Target, a DUF3850 domain-containing protein from Fusobacterium: MKQVITFKSNPDYYEKEKLGLKCNTVRVFELCDDREYILRDIMSEEIKKEDVVLKIENNETGETFERMISDLTFFATNGVEIYVISWIHKDEVV

Starting nanobody, numbered sequentially along its chain: QVQLVESGGGLVQAGGSLRLSCAASGSIIRFYAMGWYRQAPGKQRELVAAIRFLLPPEYADSVKGRFTLSRDNAKNTVYLQMNSLKPEDTAVYYCNVDKRHDYWGQGTQVTVSS

The predicted pose of the binder on its target:
């Protein structure tokens, strides 16, 4: 059974993400965000990244697509911890 | 689940030093927020020092400049170096990790005599 983490994108970013022109999302989390805990569990090897599904949602239409995590990096600047979540592009059209 | 074991507490005279250790097992702690809390008799548990994943440690005002929190990722252990100890530092010290739920060690007693 796979865990799902969902990130909402504005329509312009959503289209680029869906088409493979942009294969990452950059996020800062507020305290107690379940998605952040899941990402930290991946980094700590408590769960495998292959057991997590990224769902990207168009925040206006509600349309979604799903991807597999390819890379996860974490850094800090100006007192803020930043996550870069990257995925493997998957063609949507036959 | 993560298990936390504190050690290094004891009886020390005012002005002395102690080094607390918090060894973790069952989880790699370097990717989680960790902290030291203390509770004196009749008082509420209070934060002493905390360290996030990539940010510098933060300290309660009452211990700034005297206490130093550090993390040894290879040993999966967090330390609290306590210098210039005062009688008001007397308390049970607890290690904590934030893994969606707070996990606590058993506590280690620090007693500072005048």
């Amino acid at each position: 059974m796979k865990q799902v983490i969902t990130f909402k994108s504005n329509p312009d970013y959503y289209e680029k993400e869906k088409l493979g022109l942009k294969c990452n999302t950059v996020r800062v989390f507020e305290l107690c965000d379940d998605r952040e805990y899941i990402l930290r569990d991946i980094m700590s090897e408590e769960i495998k990244k292959e057991d997590v599904v990224l769902k990207i949602e168009n925040n206006e239409t509600g349309e979604t697509f799903e991807r597999m995590i390819s890379d996860l990096t974490f850094f800090a600047t100006n007192g803020v911890e930043i996550y870069v979540i990257s995925w493997i592009h998957k063609d949507e059209v036959v | 689940q993560v298990q936390l074991v504190e050690s290094g507490g004891g009886l020390v005279q005012a002005g002395g030093s102690l080094r607390l250790s918090c060894a973790a097992s069952g989880s790699i702690i370097r990717f989680y927020a960790m902290g030291w809390y203390r509770q004196a008799p009749g008082k509420q548990r209070e934060l002493v020092a905390a360290i996030r994943f990539l940010l510098p440690p933060e300290y309660a005002d009452s211990v700034k400049g005297r206490f130093t929190l550090s993390r040894d990722n290879a040993k999966n252990t967090v330390y609290l170096q306590m210098n210039s100890l005062k009688p008001e530092d007397t308390a049970v010290y607890y290690c904590n990790v934030d893994k969606r739920h707070d996990y606590w060690g058993q506590g280690t007693q620090v007693t500072v005599s005048s």

All structures and binding outcomes here are computational predictions, and none comes from an experiment.

## Phe31Asp

Problem: Is the Phe31Asp variant predicted to be a better binder than the starting nanobody?

Solution: No, it is predicted to be far worse. Phe31, in the binder's CDR1, rests against target Met43 and Ser44, while its backbone hydrogen-bonds to target Arg40. With aspartate, no reliable binding pose emerges. A small, charged group is probably a poor replacement for a ring beside methionine. The starting nanobody remains the parent sequence, the best so far, on which the next variant is built.

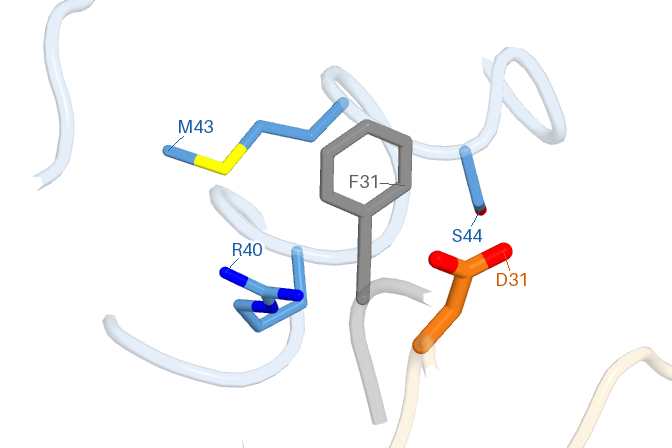
Phe31Asp beside target Arg40, Met43 and Ser44, with the old side chain gray, the new one orange and target residues blue. Only one of the repeated predictions is pictured each time, with dashes for its possible hydrogen bonds; the text counts only contacts that most of the models share.

## Leu54Arg

Problem: What happens to predicted binding when the binder carries Leu54Arg?

Solution: Binding probably deteriorates. Leu54 in CDR2 lies on target strand residues Phe74, Phe75 and Ala76, and its backbone hydrogen-bonds to target Glu81. The arginine variant cannot be placed with confidence, plausibly because this nonpolar patch offers nothing to offset burying a charge.

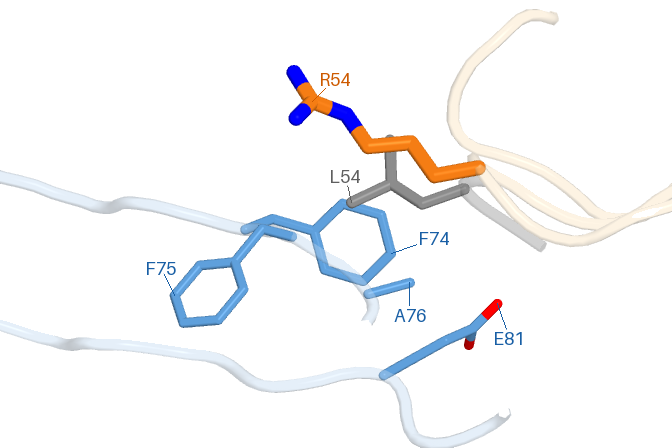
Leu54Arg with target Phe74, Phe75, Ala76 and Glu81.

## Phe53Trp

Problem: What is the predicted effect of Phe53Trp on binding?

Solution: Neutral: modelled binding is essentially unaltered. Phe53 in CDR2 touches target Arg40 and Phe74 and makes a backbone hydrogen bond to target Glu81. Tryptophan keeps Phe74 and reaches target Met43 but gives up the other two contacts. Gains and losses may cancel, and the parent sequence stays.

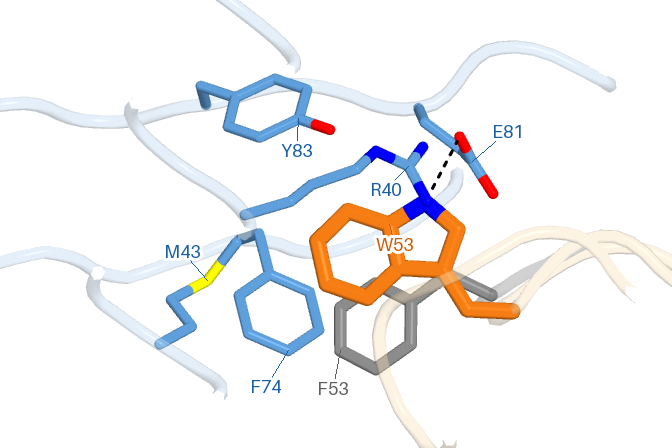
Phe53Trp with target Arg40, Met43, Phe74, Glu81 and Tyr83.

## Leu55Pro

Problem: Is Leu55Pro expected to be deleterious to binding?

Solution: Yes, it is predicted to be severely deleterious. Leu55 in CDR2 sits against target Gly79 and Glu81, and the variant has no dependable pose. Proline shortens the side chain's reach and restricts the backbone, either of which could spoil the loop's fit.

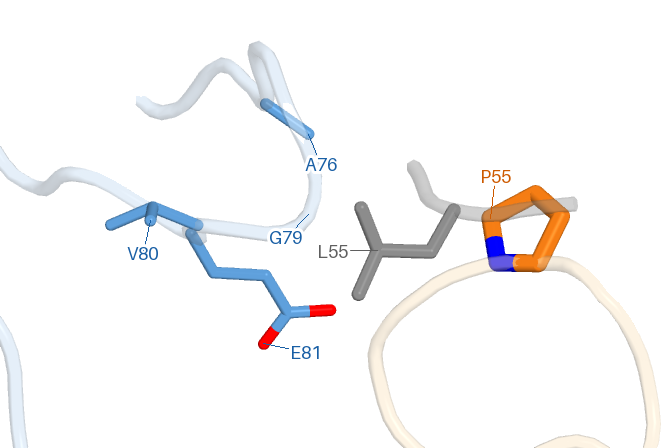
Leu55Pro with target Ala76, Gly79, Val80 and Glu81.

## Leu54Ile

Problem: With Leu54Ile, would the binder be expected to hold the target more firmly?

Solution: No, the predicted hold is about as firm as before. Isoleucine preserves the packing against target Phe74, Phe75 and Ala76 and the backbone bond to target Glu81. Taken with the arginine result, this suggests that nonpolar character matters more here than exact branching. The parent sequence keeps leucine.

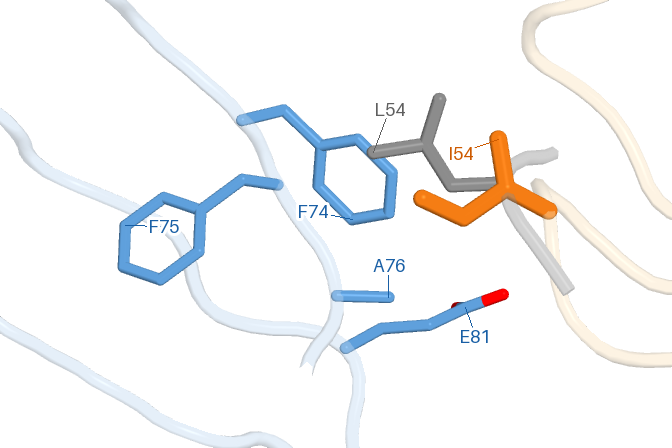
Leu54Ile with target Phe74, Phe75, Ala76 and Glu81.

## Phe31Ile

Problem: Does Phe31Ile leave predicted binding better or worse than that of the parent sequence?

Solution: Predicted binding is much worse. No trustworthy pose shows whether isoleucine can take over the ring's contacts with target Met43 and Ser44. Hydrophobicity alone seems insufficient at binder position 31, which may need the reach and flat face of an aromatic ring.

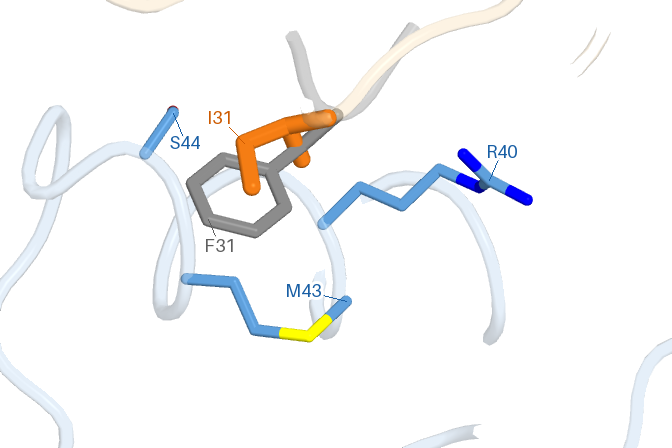
Phe31Ile with target Arg40, Met43 and Ser44.

## Arg100Pro

Problem: Is the Arg100Pro variant predicted to be the better binder?

Solution: No, it is predicted to be worse. Arg100 in CDR3 forms salt bridges with target Asp34 and Asp41 and leans on target Tyr37. The variant's placement is uncertain, but proline cannot pair with these acidic helix residues and may also distort the loop.

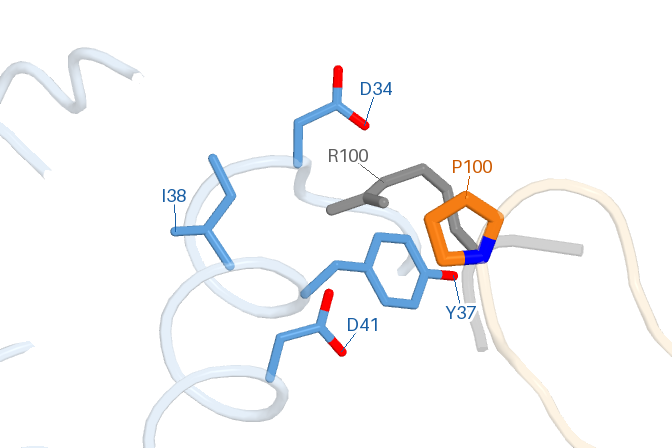
Arg100Pro with target Asp34, Tyr37, Ile38 and Asp41.

## Lys99His

Problem: What happens to modelled binding when the binder carries Lys99His?

Solution: Binding probably deteriorates sharply. Lys99 in CDR3 makes a salt bridge with target Glu46, and the variant yields no convincing complex. Histidine is shorter and mostly uncharged at neutral pH, so it is likely a poor partner for that glutamate.

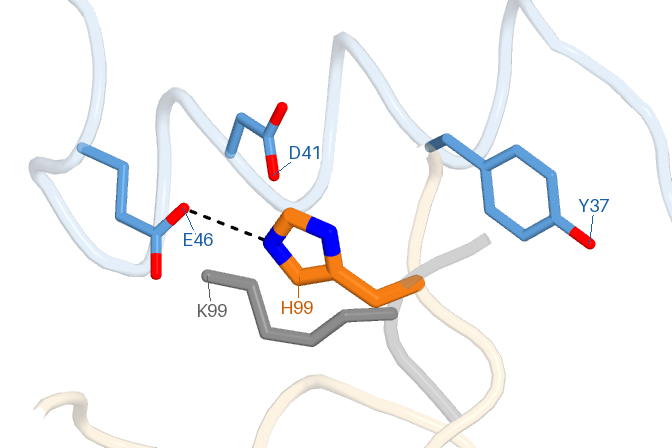
Lys99His with target Tyr37, Asp41 and Glu46.

## Tyr32Phe

Problem: How is Tyr32Phe predicted to affect binding?

Solution: Unfavourably: computed binding suffers greatly. Tyr32 in CDR1 lies against target Arg40 and Ser44 and hydrogen-bonds to target Asp41 and Ser44. Phenylalanine lacks only the hydroxyl, yet the binder can no longer be reliably positioned, which suggests that this group is an important anchor.

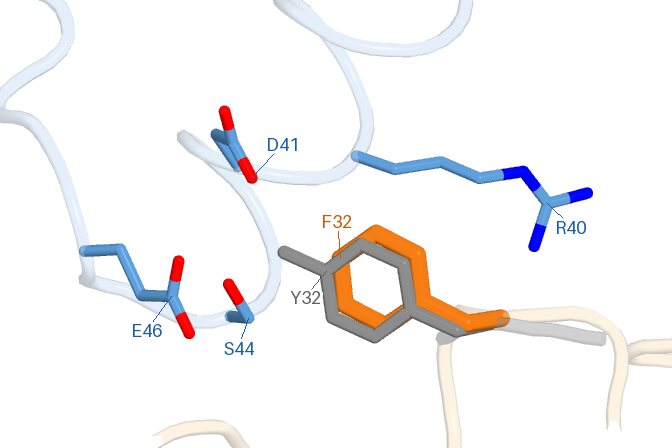
Tyr32Phe with target Arg40, Asp41, Ser44 and Glu46.

## Gly26Gln

Problem: Is Gly26Gln predicted to be deleterious to binding?

Solution: No, it is predicted to be neutral. Either residue at this CDR1 position only grazes target Glu46. Elsewhere, binder Ser27 loses its hydrogen bond to Glu46, and binder Arg100 loses its salt bridge to target Asp34, so these two links may be dispensable. The substitution is not kept.

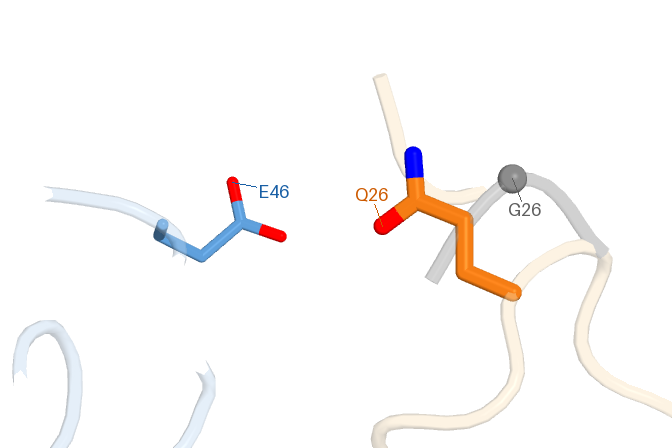
Gly26Gln near target Glu46, with the parent binder laid onto the variant's pose.

## Arg52Asn

Problem: With Arg52Asn, would the modelled binder grip the target more firmly?

Solution: No, the expected grip is about the same. Arg52 in CDR2 packs and forms a salt bridge with target Glu81, but it also lies near the like charge of target Arg40. Asparagine replaces all of this with a hydrogen bond to Arg40. Removing an attraction and a repulsion together may make an even trade, and the parent sequence retains arginine.

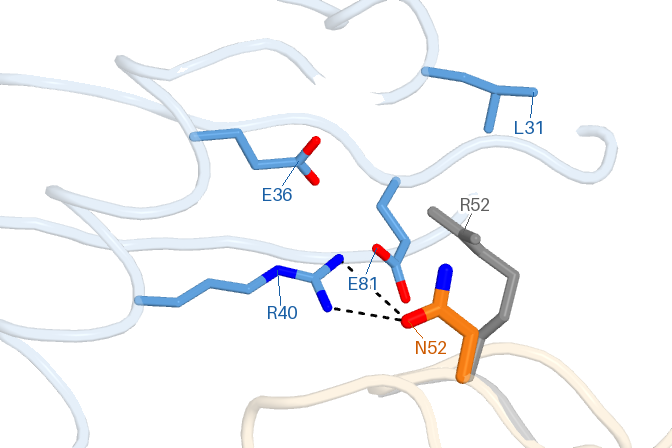
Arg52Asn with target Leu31, Glu36, Arg40 and Glu81.

## Phe53Pro

Problem: Does Phe53Pro leave computed binding better or worse than that of the parent sequence?

Solution: Computed binding is better, and this variant becomes the parent sequence. Proline still meets target Arg40 and Phe74 but, having no amide hydrogen, lacks the backbone bond to target Glu81. The contacts alone do not explain the gain. Proline may steady CDR2 in a suitable shape, at a position where tryptophan's extra bulk brings no benefit.

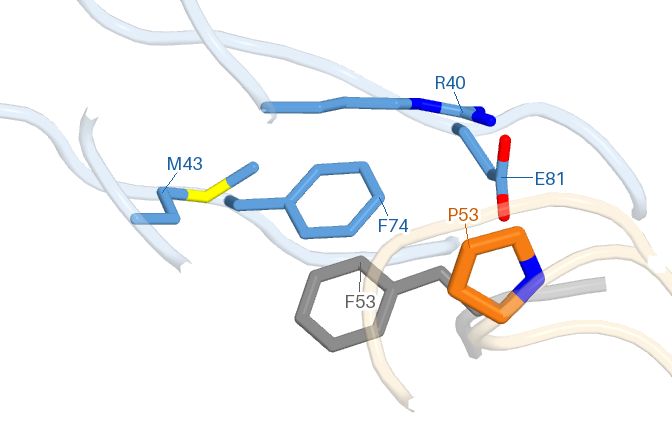
Phe53Pro with target Arg40, Met43, Phe74 and Glu81.

## Tyr32Phe revisited

Problem: Now that the binder has Pro53, is the Tyr32Phe variant predicted to bind better?

Solution: No, it is predicted to bind worse. The ring still contacts target Arg40 and Ser44, but the hydrogen bonds to target Asp41 and Ser44 disappear. Neighbouring binder Phe31 also loses its backbone bond to Arg40 and its contact with target Phe74. The hydroxyl therefore seems to help seat this whole stretch of CDR1.

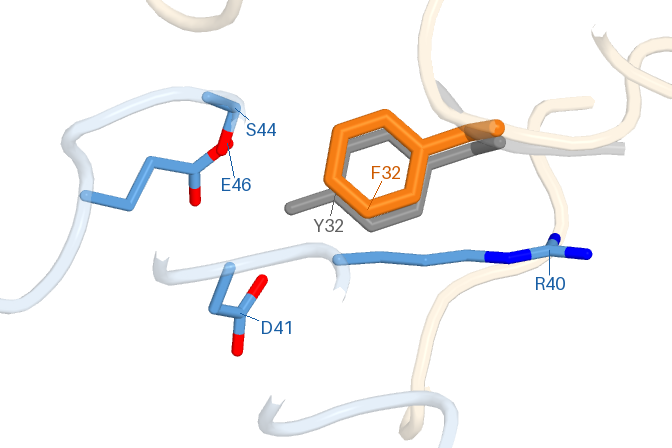
Tyr32Phe beside target Arg40, Asp41, Ser44 and Glu46.

## Phe31Tyr

Problem: What happens to predicted binding when the binder carries Phe31Tyr?

Solution: Binding probably improves, and Tyr31 joins Pro53 in the parent sequence. Tyrosine retains the backbone bond to target Arg40 and the packing against target Met43 and Phe74, while contact with target Ser44 lapses. No new hydrogen bond appears to explain the gain. The ring presumably preserves the fit, and its hydroxyl may suit a partly exposed site.

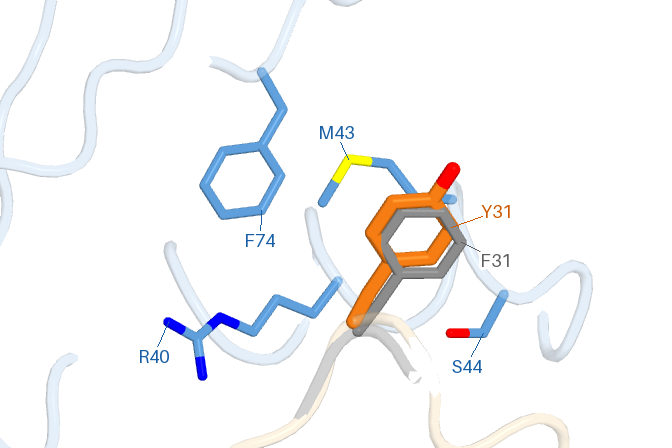
Phe31Tyr with target Arg40, Met43, Ser44 and Phe74.

## Lys99His revisited

Problem: What is the predicted effect of Lys99His in a binder with Tyr31 and Pro53?

Solution: Strongly unfavourable: modelled binding again suffers badly. Histidine loses the salt bridge to target Glu46 and merely brushes target Tyr37, while binder Asp98 loses its hydrogen bond to that tyrosine. Lysine's charge and length probably help hold CDR3 in place.

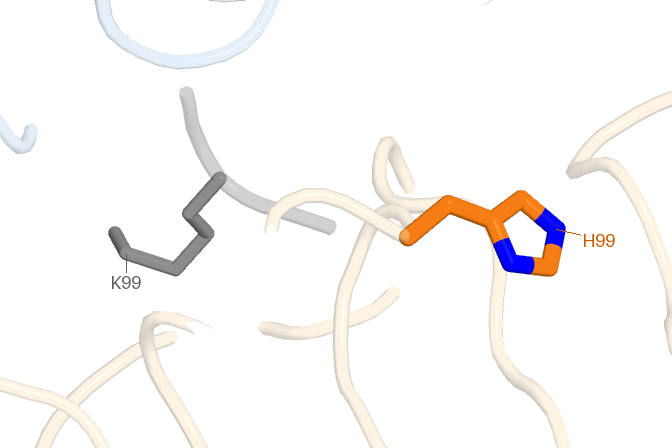
Lys99His, with the parent binder laid onto the variant's pose and no target residues drawn.

## Tyr31Gln

Problem: Is Tyr31Gln expected to be deleterious to binding?

Solution: Yes, the predicted harm is large. Glutamine touches target Met43 and Ser44 but loses the contact with target Phe74 and the backbone bond to target Arg40. Together with aspartate and isoleucine, it points to a need for an aromatic ring, which can span the gap from the target's helix to its strand.

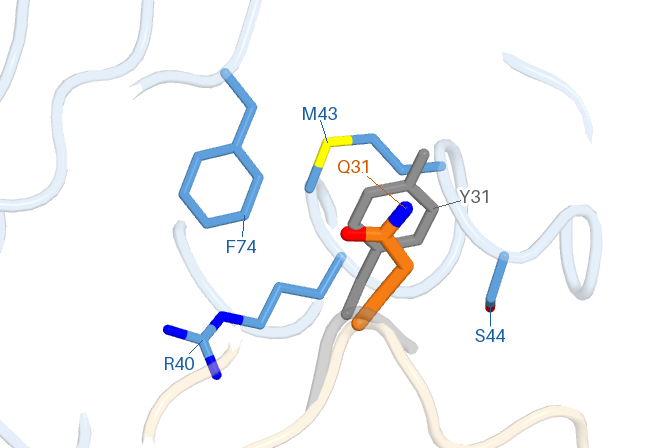
Tyr31Gln with target Arg40, Met43, Ser44 and Phe74.

## Tyr32Val

Problem: With Tyr32Val, would the binder be predicted to hold the target more firmly?

Solution: No, the predicted hold is far less firm. Valine scarcely reaches target Arg40 and gives up both the packing against target Ser44 and the hydrogen bond to target Asp41. Binder Lys99 gains a salt bridge to Asp41, but this apparently cannot make up for losing both ring and hydroxyl.

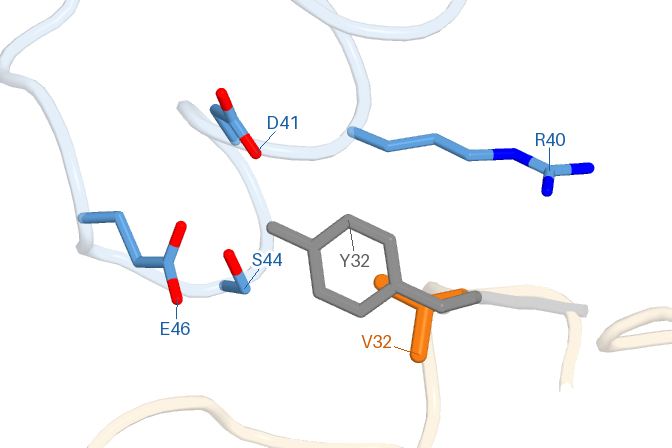
Tyr32Val with target Arg40, Asp41, Ser44 and Glu46.

## Ala33Ile

Problem: Does Ala33Ile leave predicted binding better or worse than that of the parent sequence?

Solution: Predicted binding is better, and the substitution is kept. Ala33 in CDR1 makes only glancing contact with target Arg40, whereas isoleucine packs against it, and binder Pro53 ceases to do so. The larger side chain probably fills space along the nonpolar part of the arginine.

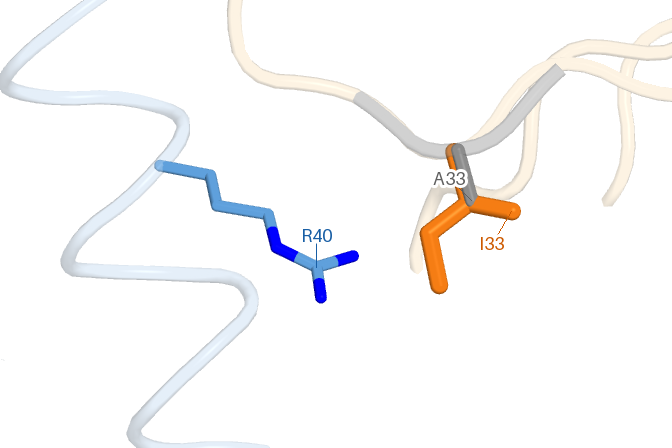
Ala33Ile with target Arg40.

## What this target wants from a binder

The best design overall carries Phe31Tyr/Ala33Ile/Phe53Pro: QVQLVESGGGLVQAGGSLRLSCAASGSIIRYYIMGWYRQAPGKQRELVAAIRPLLPPEYADSVKGRFTLSRDNAKNTVYLQMNSLKPEDTAVYYCNVDKRHDYWGQGTQVTVSS

It is predicted to bind far better than the starting nanobody, and its interface is modelled with confidence.

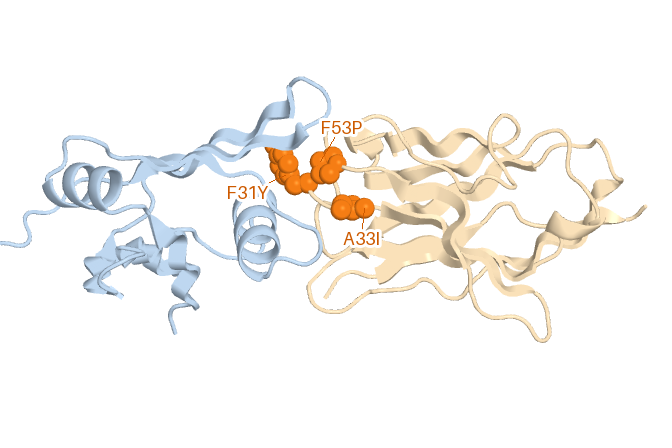
The final complex, with the target pale blue, the binder pale orange and the Phe31Tyr/Ala33Ile/Phe53Pro side chains as orange spheres.

In CDR1, the predictions favour an aromatic residue at 31, preferably tyrosine, against target Met43 and Phe74. They favour tyrosine at 32, with its ring on target Arg40 and Ser44 and its hydrogen bond to target Asp41, and isoleucine over alanine at 33, against Arg40.

In CDR2, they favour proline at 53 beside target Phe74, leucine or isoleucine at 54 on the target's nonpolar strand patch, and leucine at 55 against target Gly79 and Glu81. Binder position 52 accepts either arginine or asparagine.

In CDR3, they favour long, positive side chains facing the target's acidic surface, above all Lys99, which pairs with target Asp41 and Glu46 in the final model. Binder Asp98 and Arg100 both rest on target Tyr37, although Arg100 no longer makes its initial salt bridges.

The predictions argue against nonaromatic residues at binder position 31, removing the hydroxyl or ring at 32, arginine at 54, histidine at 99, and proline at 55 or 100.